An aspartate sits in a loop just past the end of a helix, its negative charge flanked by a phenylalanine on one side and a nearby lysine on the other. It marks the site where an antibody Fv is modelled against our target, an aldo/keto reductase from Lactobacillaceae. Everything said here about structures and binding comes from computation, not measurement.

The target sequence: MALEHAEVGNAINKSGIKREDIFLTTKAQTSGYRETKKGIDESLIRAQQDYFDLMIIHWPMSDSLGTYQALEEAYQAGKLRSIGLSNFNHDQVNEIMNNFDTKPVVDQIETSVFKQQKKMHKYLIENNIVHESWSPLGEG

The starting antibody: VH: EVQLVESGGGLVQPGGSLRLSCAASEFTFSKYRMSWVRQAPGKGLEWVSVISALGTTKYADSVKGRFTISRDNSKNTLYLQMNSLRAEDTGVYYCAREEQHYFDYWGQGTLVTVSS VL: DIQMTQSPSSLSASVGDRVTITCQASQDIIGDLNWYQQKPGKAPKLLIFDANKLYTGVPSRFSASGSGTDFTFTISSLQPEDIATYYCHQNRFLPWTFGQGTRLEIK

Predicted starting complex, target first:
Amino acid sequence: MALEHAEVGNAINKSGIKREDIFLTTKAQTSGYRETKKGIDESLIRAQQDYFDLMIIHWPMSDSLGTYQALEEAYQAGKLRSIGLSNFNHDQVNEIMNNFDTKPVVDQIETSVFKQQKKMHKYLIENNIVHESWSPLGEG
Amino acid sequence: EVQLVESGGGLVQPGGSLRLSCAASEFTFSKYRMSWVRQAPGKGLEWVSVISALGTTKYADSVKGRFTISRDNSKNTLYLQMNSLRAEDTGVYYCAREEQHYFDYWGQGTLVTVSS
Amino acid sequence: DIQMTQSPSSLSASVGDRVTITCQASQDIIGDLNWYQQKPGKAPKLLIFDANKLYTGVPSRFSASGSGTDFTFTISSLQPEDIATYYCHQNRFLPWTFGQGTRLEIK
Repeated sequence: MALEHAEVGNAINKSGIKREDIFLTTKAQTSGYRETKKGIDESLIRAQQDYFDLMIIHWPMSDSLGTYQALEEAYQAGKLRSIGLSNFNHDQVNEIMNNFDTKPVVDQIETSVFKQQKKMHKYLIENNIVHESWSPLGEG
Repeated sequence: EVQLVESGGGLVQPGGSLRLSCAASEFTFSKYRMSWVRQAPGKGLEWVSVISALGTTKYADSVKGRFTISRDNSKNTLYLQMNSLRAEDTGVYYCAREEQHYFDYWGQGTLVTVSS
Repeated sequence: DIQMTQSPSSLSASVGDRVTITCQASQDIIGDLNWYQQKPGKAPKLLIFDANKLYTGVPSRFSASGSGTDFTFTISSLQPEDIATYYCHQNRFLPWTFGQGTRLEIK
């Protein structure tokens, strides 16, 4: 279960941890170009952040190309530092990469997130802000 | 096995034009990003241009405005139109297929010489 | 543009030697670095992609590691057919850029 962006933003601001020491990950909450472009901006405002370190497309949807286009534009604008694809097979990843210039993180997304967000994750759990598990993306 | 065969290279004077072609076979050409990479004599590799599966193009600054990459998916052919050629454009031009943005197959290259 | 600096520019080694080539990026490219082999008079050939993944059909004596800005390419036991120039290549930020190359010769 994903936390509301406002709750995450409040926790970060109260944590005393420098933003550059936090690896902030979220999931695309929309599908398609227009909806995702708007959704990214709204998510940043609610989270009180200038950027996310990683935004993940969790599953391939009917308009994954439109969704990825919005994420790539946000990446180019500095709103995202990286883009992730989860539960995409090899052909689906290739379709994305054959149409866009920004290379997604595909393998070991959970390991990368866990490694870089340990301090923030511990803080959020200890303060009862996050209850979600660190289930690996694409795990069996 | 994937085959890429370049042609169209030759000797041209500065300010002249050439059109390079790359004939592709043994893969679904229309699904792949394709690039041109060049190599001046005795020098390293320089990426020149890319065209995506759907036709979006990008160029190195050194050729922007002078070179045009294109593709004809019905003929499985990649093109590079080179205008306003300069001596520094001299080199072997390779056609390369991109797999996840790395170059997994390369043609043999075609030599372009730009000199008076 | 990302500048890729390879070291050394050339080297000689004996058959059986361990050979190491380095590549440094001017900015963080995470793991978006690839290695190519180019034999004299031939087109380049992909050896390593995504910093450390061996391309299909490439002998296991070839390996690579690194992330961020510092990358290393290794031949564990040099063979005569490994005479070539080796290039690193970053594919994180357009324009894609290559290192200047490392020419490897057998003593």

Numbering runs sequentially along each chain, without an antibody numbering scheme. The aspartate is target Asp101, initially paired with heavy-chain Arg33 and Lys58. The heavy chain also meets the helix at target Asn94, Met97, Asn98 and Asn99, while light-chain acids face target Lys103. Each step mutates the baseline, the best design so far.

## Step 1: Trimming CDR-H2

Glycine in place of heavy-chain Ser52, with serine in place of heavy-chain Lys58, leaves predicted binding about the same. Gly52 gives up the packing against target Asn99, and Ser58 trades a salt bridge to target Asp101 for a hydrogen bond. Light-chain Arg92 gains a bond to the backbone of target Lys103, which may help offset these losses. The baseline stays.

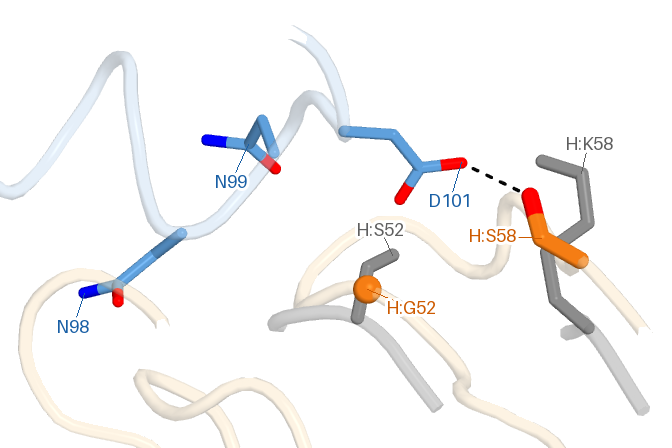
Heavy-chain Gly52 and Ser58 beside target Asn98, Asn99 and Asp101, with old side chains gray, new ones orange and target residues blue. These views use one predicted model apiece and draw its polar contacts as dashes; the text goes by what most predictions agree on, which may be fewer bonds.

## Step 2: CDR-H3 along the helix

With tyrosine in place of heavy-chain Glu99 and leucine in place of heavy-chain Gln100, the design ties in silico. Both original side chains hydrogen-bond to target Asn94. Tyr99 bonds to target Asp91 instead, and Leu100 spreads across target His90, Val93, Asn94 and Met97. The wider coverage brings no net gain, and neither mutation is kept.

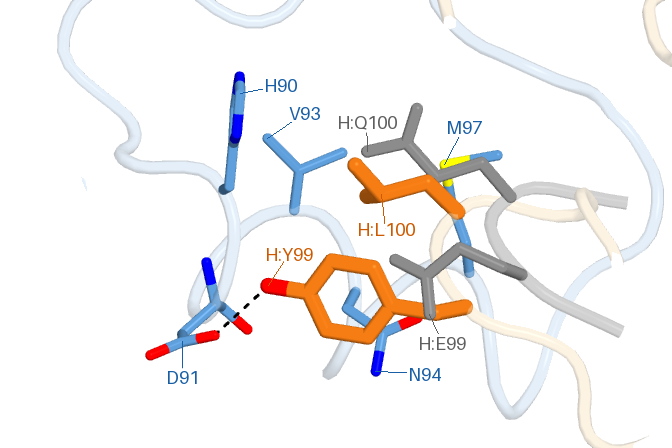
Heavy-chain Tyr99 and Leu100 with target His90, Asp91, Val93, Asn94 and Met97.

## Step 3: A ring and a proline

Tyrosine in place of heavy-chain His101 and proline in place of light-chain Leu94 make predicted binding stronger. Like histidine, tyrosine hydrogen-bonds to the backbone of target Met97 and Phe100. It drops the bond to target Asp101 but extends its packing to Phe100 and Lys103. Pro94 only grazes Asp101, where leucine rested against it.

The larger ring plausibly outweighs the salt bridges lost at heavy-chain Lys58 and light-chain Asp50, though proline may contribute. Both mutations enter the baseline.

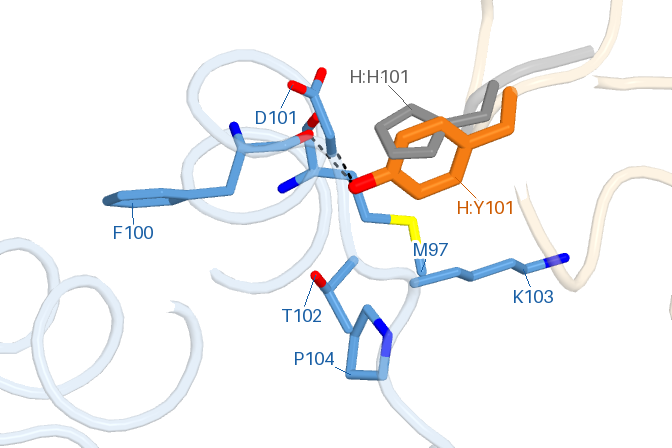
Tyrosine in place of heavy-chain His101, with target Met97 and Phe100 through Pro104.

## Step 4: Charges on both chains

Next come arginine in place of heavy-chain Lys58 and aspartate in place of light-chain Asn91, and the pair outperforms the baseline in silico. Arg58 forms a salt bridge with target Asp101, which lysine was by now only leaning on. Asp91 turns a marginal contact with target Lys103 into another salt bridge, and light-chain Trp96 settles against Asp101. Matching the loop's opposite charges likely explains the gain, and both mutations carry forward.

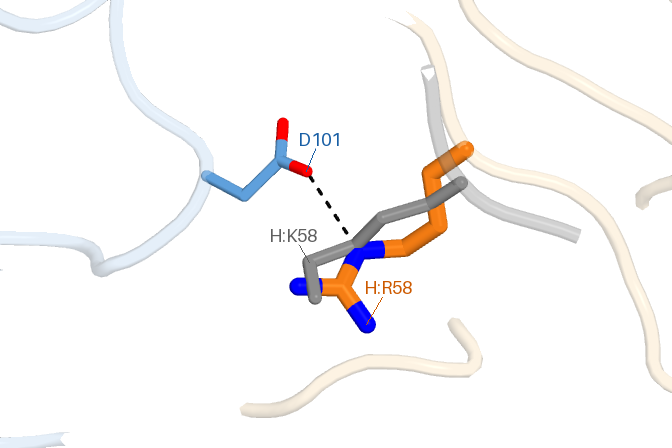
Arginine in place of heavy-chain Lys58, with target Asp101.

## Step 5: An acid in CDR-H2

Aspartate in place of heavy-chain Ser52 makes predicted binding far weaker. Serine lies against target Asn99, but the mutant cannot be placed reliably, so there are no new contacts to read. A negative charge near target Asp101 and the loop's backbone carbonyls may be repelled. Serine stays.

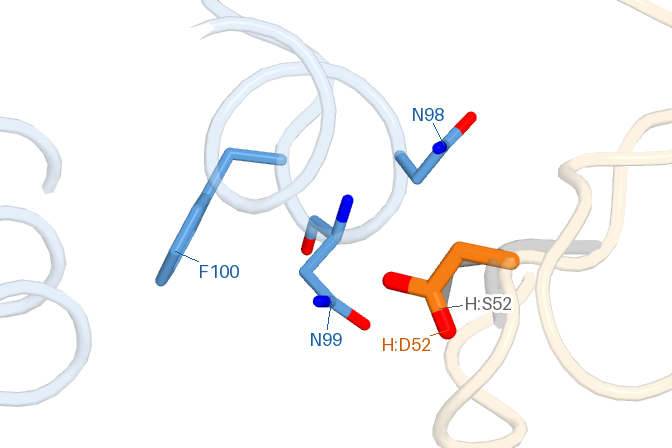
Aspartate in place of heavy-chain Ser52, overlaid on the earlier pose beside target Asn98, Asn99 and Phe100.

## Step 6: Aliphatic side chains in both CDR3 loops

A design with isoleucine in place of heavy-chain Tyr101 and methionine in place of light-chain Phe93 is far inferior by the score. Isoleucine still touches target Asp101 and Lys103, but loses the packing on Met97 and the backbone hydrogen bonds. Met93 makes closer contact with target Tyr75 than phenylalanine does. Losing tyrosine's reach and polar tip is the likelier cause, and both mutations are dropped.

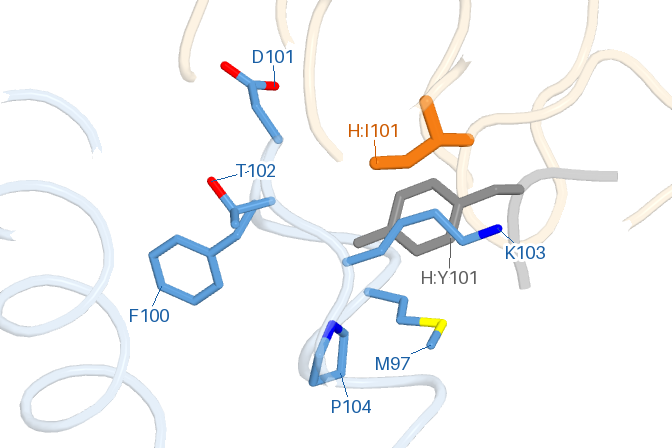
Isoleucine in place of heavy-chain Tyr101, with target Met97 and Phe100 through Pro104.

## Step 7: CDR-H3 and CDR-L1

Predicted binding is much weaker with threonine in place of heavy-chain Gln100 and phenylalanine in place of light-chain Ile30. The shorter threonine keeps contact with target Met97 but no longer bonds to Asn94. Ile30 only brushes target Val105 and Gln108, and Phe30 finds no lasting contact. The lost bond may matter, or the bulky ring may disturb CDR-L1. Neither is adopted.

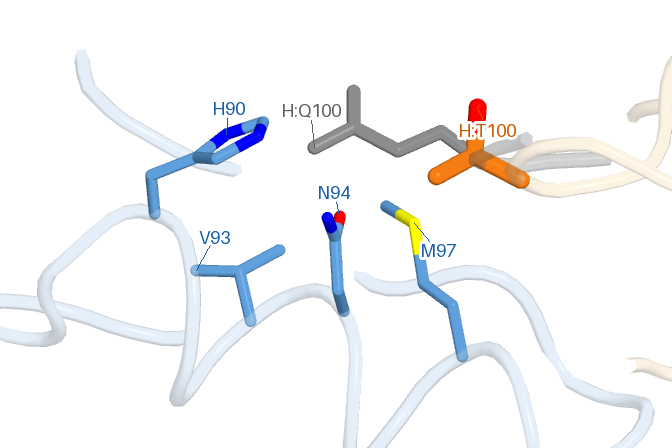
Threonine in place of heavy-chain Gln100, with target His90, Val93, Asn94 and Met97.

## Step 8: Flexible side chains

Methionine in place of heavy-chain Leu54 and glutamine in place of light-chain Ile30 give essentially the same score. Methionine reproduces leucine's packing and backbone hydrogen bond with target Asn99, while Gln30 makes no consistent contact. Neither original side chain seems essential, but the baseline is unchanged.

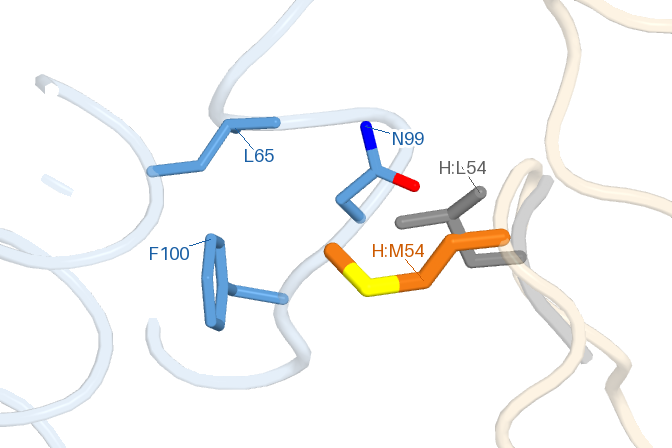
Methionine in place of heavy-chain Leu54, with target Leu65, Asn99 and Phe100.

## Step 9: Swapping alanine and isoleucine

Isoleucine in place of heavy-chain Ala53, together with alanine in place of light-chain Ile30, underperforms badly in silico. Ala53 nestles against target Asn98, and their backbones hydrogen-bond. The mutant yields no trustworthy arrangement. A branched side chain could crowd that close approach, though the light-chain mutation cannot be excluded. Both are discarded.

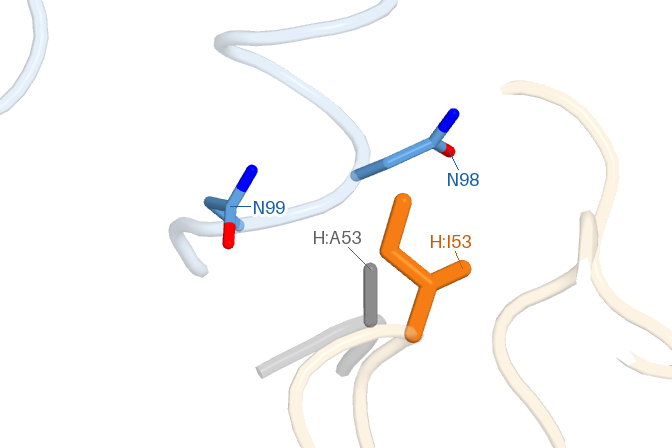
Isoleucine in place of heavy-chain Ala53, with target Asn98 and Asn99.

## Step 10: Position 32 on each chain

With arginine in place of heavy-chain Tyr32 and isoleucine in place of light-chain Asp32, predicted binding is far weaker. Arginine, like tyrosine, hardly reaches target Asn98. Isoleucine lies against target Lys103 but cannot replace aspartate's salt bridge. Heavy-chain Glu99 also loses its bond to target Asn94, and light-chain Lys53 its salt bridge to target Asp107. Removing a partner for Lys103 is a plausible contributor, and the baseline holds.

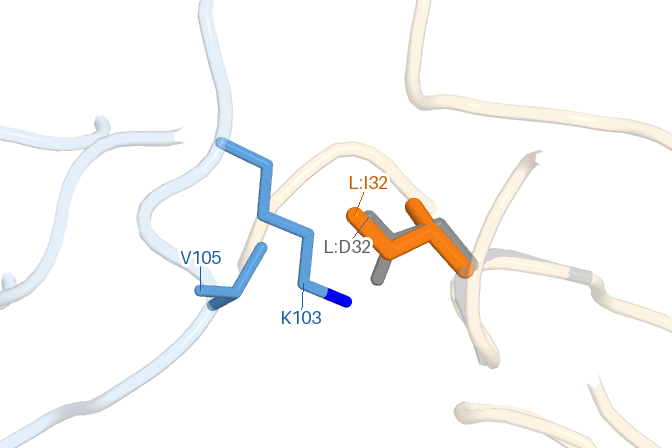
Isoleucine in place of light-chain Asp32, with the old binder overlaid on the new pose beside target Lys103 and Val105.

## Step 11: The tyrosine hydroxyl

Phenylalanine in place of heavy-chain Tyr101 is inferior by the score. The ring still packs against target Met97, Asp101 and Lys103, but the hydrogen bonds to the backbone of Met97 and Phe100 disappear. Since only the hydroxyl is removed, those bonds appear to add something that packing alone cannot. Tyrosine stays.

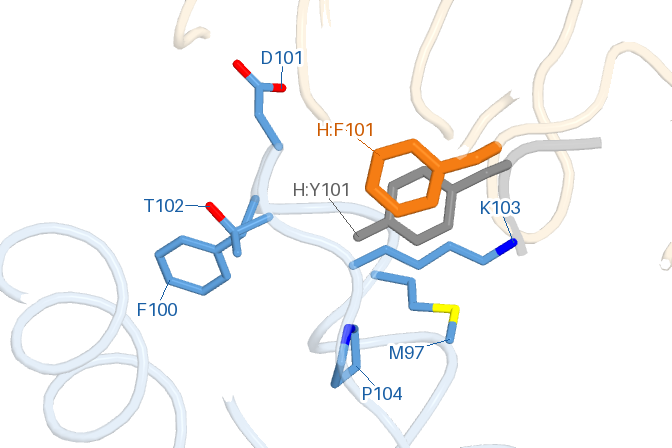
Phenylalanine in place of heavy-chain Tyr101, with target Met97 and Phe100 through Pro104.

## Step 12: Neighbors in CDR-H1

Asparagine in place of heavy-chain Tyr32 and phenylalanine in place of heavy-chain Arg33 sharply weaken predicted binding. Tyr32 is marginal at the interface, whereas Arg33 rests on target Asn98, bonds to the Phe100 backbone and pairs with Asp101. The mutant has no dependable pose. Phenylalanine can supply neither polar interaction, making it the stronger suspect, and neither mutation is retained.

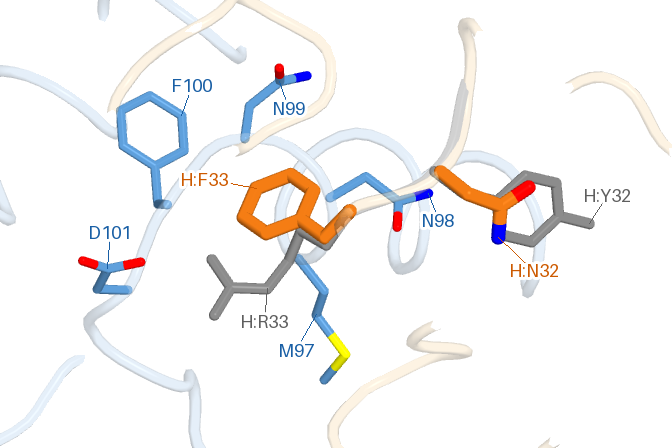
Heavy-chain Asn32 and Phe33, overlaid on the earlier pose beside target Met97 through Asp101.

## Step 13: The tip of CDR-H2

Combining tyrosine in place of heavy-chain Ala53 with asparagine in place of heavy-chain Leu54 gives a design that is far inferior by the score. Tyr53 keeps the backbone bond to target Asn98 and adds packing on Asn99. Asn54 bonds to the Asn99 backbone, but neither it nor heavy-chain Ser52 packs there now. The large ring may be displacing its neighbors. The pair is set aside.

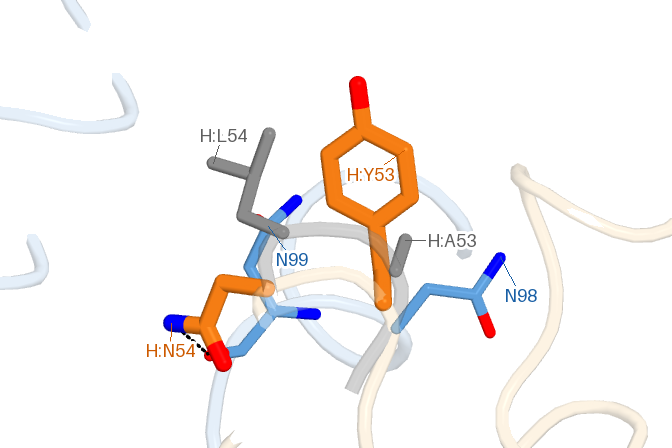
Heavy-chain Tyr53 and Asn54 with target Asn98 and Asn99.

## Step 14: Two starting residues

Lysine in place of heavy-chain Arg58 and histidine in place of heavy-chain Tyr101 underperform in silico. Lysine preserves the salt bridge to target Asp101. Histidine keeps the backbone bonds to target Met97 and Phe100 but loses contact with Lys103, and heavy-chain Arg33 lets go of the Phe100 backbone. This fits an advantage for the larger ring, without isolating it. Arginine and tyrosine remain.

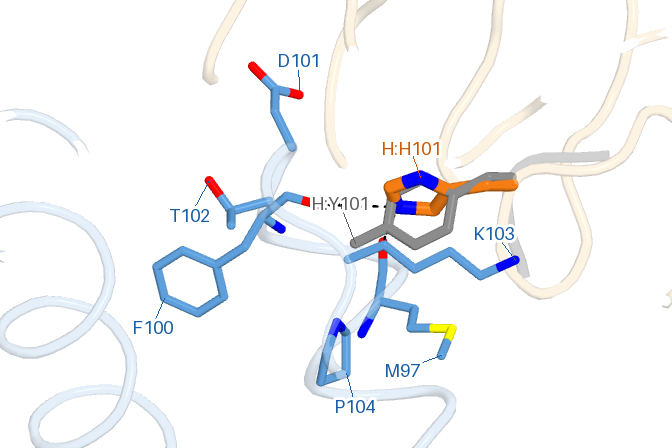
Histidine in place of heavy-chain Tyr101, with target Met97 and Phe100 through Pro104.

## Step 15: Asparagine alone

On its own, asparagine in place of heavy-chain Leu54 makes no real difference to predicted binding. It keeps leucine's contacts with target Asn99 and adds a bond to that residue's backbone. The position evidently accepts a polar side chain, which points to Tyr53 as the main problem in step 13. Leucine stays in the baseline.

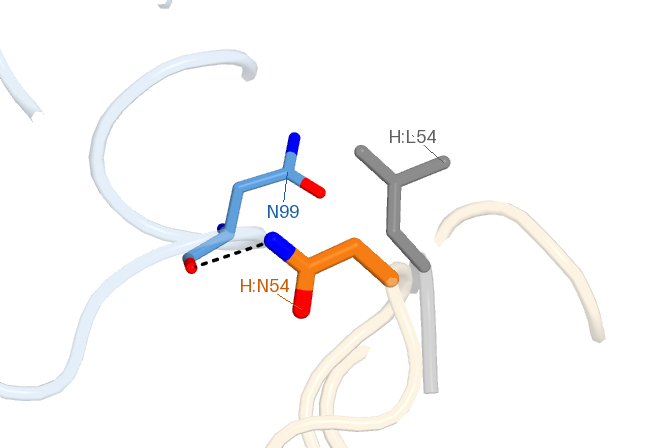
Asparagine in place of heavy-chain Leu54, with target Asn99.

## Step 16: An aromatic facing the helix

Predicted binding is weaker with tyrosine in place of heavy-chain Gln100 and threonine in place of light-chain Ile30. Tyr100 covers target His90, Val93, Asn94 and Met97 and hydrogen-bonds to His90, but forfeits the bond to Asn94. Thr30 has no stable contact. The contacts do not settle the cause, although the Asn94 bond is also missing with Thr100 and survives, through the backbone, with Leu100. Neither mutation is kept.

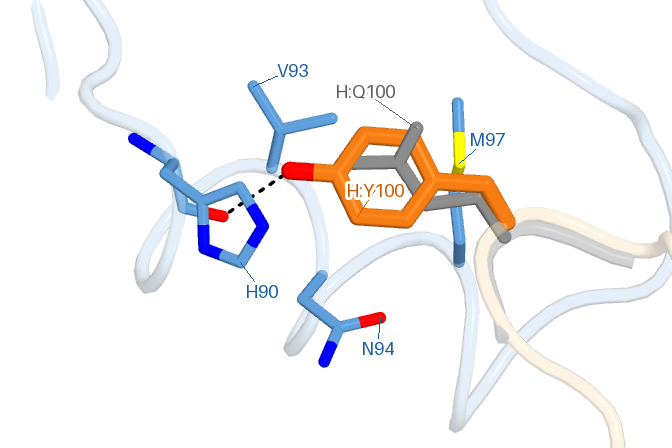
Tyrosine in place of heavy-chain Gln100, with target His90, Val93, Asn94 and Met97.

## Step 17: An imidazole in CDR-H2

Histidine in place of heavy-chain Ser52 outperforms the baseline in silico. Serine only packs against target Asn99, while histidine also reaches Phe100 and hydrogen-bonds to Asp101 and the Asn99 backbone. Some contacts elsewhere shift, including the loss of light-chain Lys53's salt bridge. A ring that can donate hydrogen bonds seems to suit this spot, and the mutation is kept.

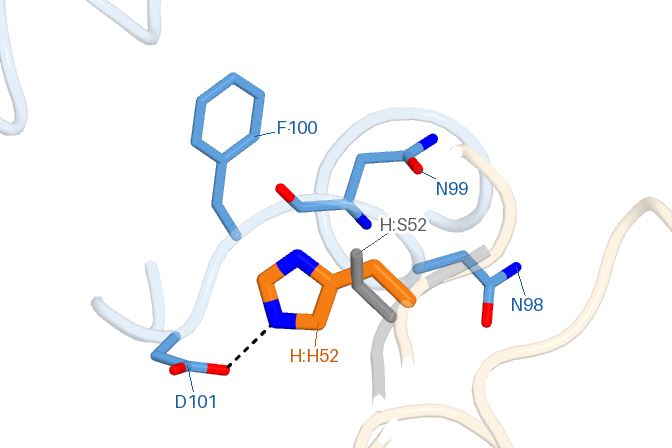
Histidine in place of heavy-chain Ser52, with target Asn98, Asn99, Phe100 and Asp101.

## What this target wants

The best design carries heavy-chain His52, Arg58 and Tyr101 with light-chain Asp91 and Pro94. Its predicted binding is far stronger than the starting antibody's, and its interface is modelled with confidence.

The final sequence: VH: EVQLVESGGGLVQPGGSLRLSCAASEFTFSKYRMSWVRQAPGKGLEWVSVIHALGTTRYADSVKGRFTISRDNSKNTLYLQMNSLRAEDTGVYYCAREEQYYFDYWGQGTLVTVSS VL: DIQMTQSPSSLSASVGDRVTITCQASQDIIGDLNWYQQKPGKAPKLLIFDANKLYTGVPSRFSASGSGTDFTFTISSLQPEDIATYYCHQDRFPPWTFGQGTRLEIK

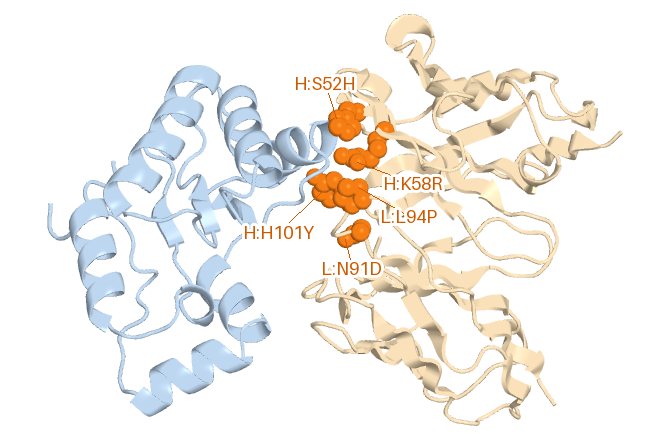
The final complex, with the target pale blue, the binder pale orange and side chains that differ from the start as orange spheres.

The predictions favor matching the charges of the target loop. Heavy-chain Arg33 and Arg58 pair with target Asp101, while light-chain Asp32 and Asp91 pair with target Lys103. They also favor rings that both pack and donate hydrogen bonds: heavy-chain Tyr101 against the backbone of target Met97 and Phe100, and heavy-chain His52 between target Asn99 and Asp101. These have the clearest support, each from a single mutation at that position.

Along the helix, the predictions favor a small residue at heavy-chain 53, close to target Asn98, and a hydrogen bond from heavy-chain 100 to target Asn94. Heavy-chain 54 is more forgiving, accepting leucine, methionine or asparagine.

They argue against an acid at heavy-chain 52, bulk at heavy-chain 53 and a purely hydrophobic residue at heavy-chain 101. On the evidence of paired mutations, they also discourage removing the charge at heavy-chain 33 or light-chain 32, or giving up the Asn94 bond just to cover more of the helix.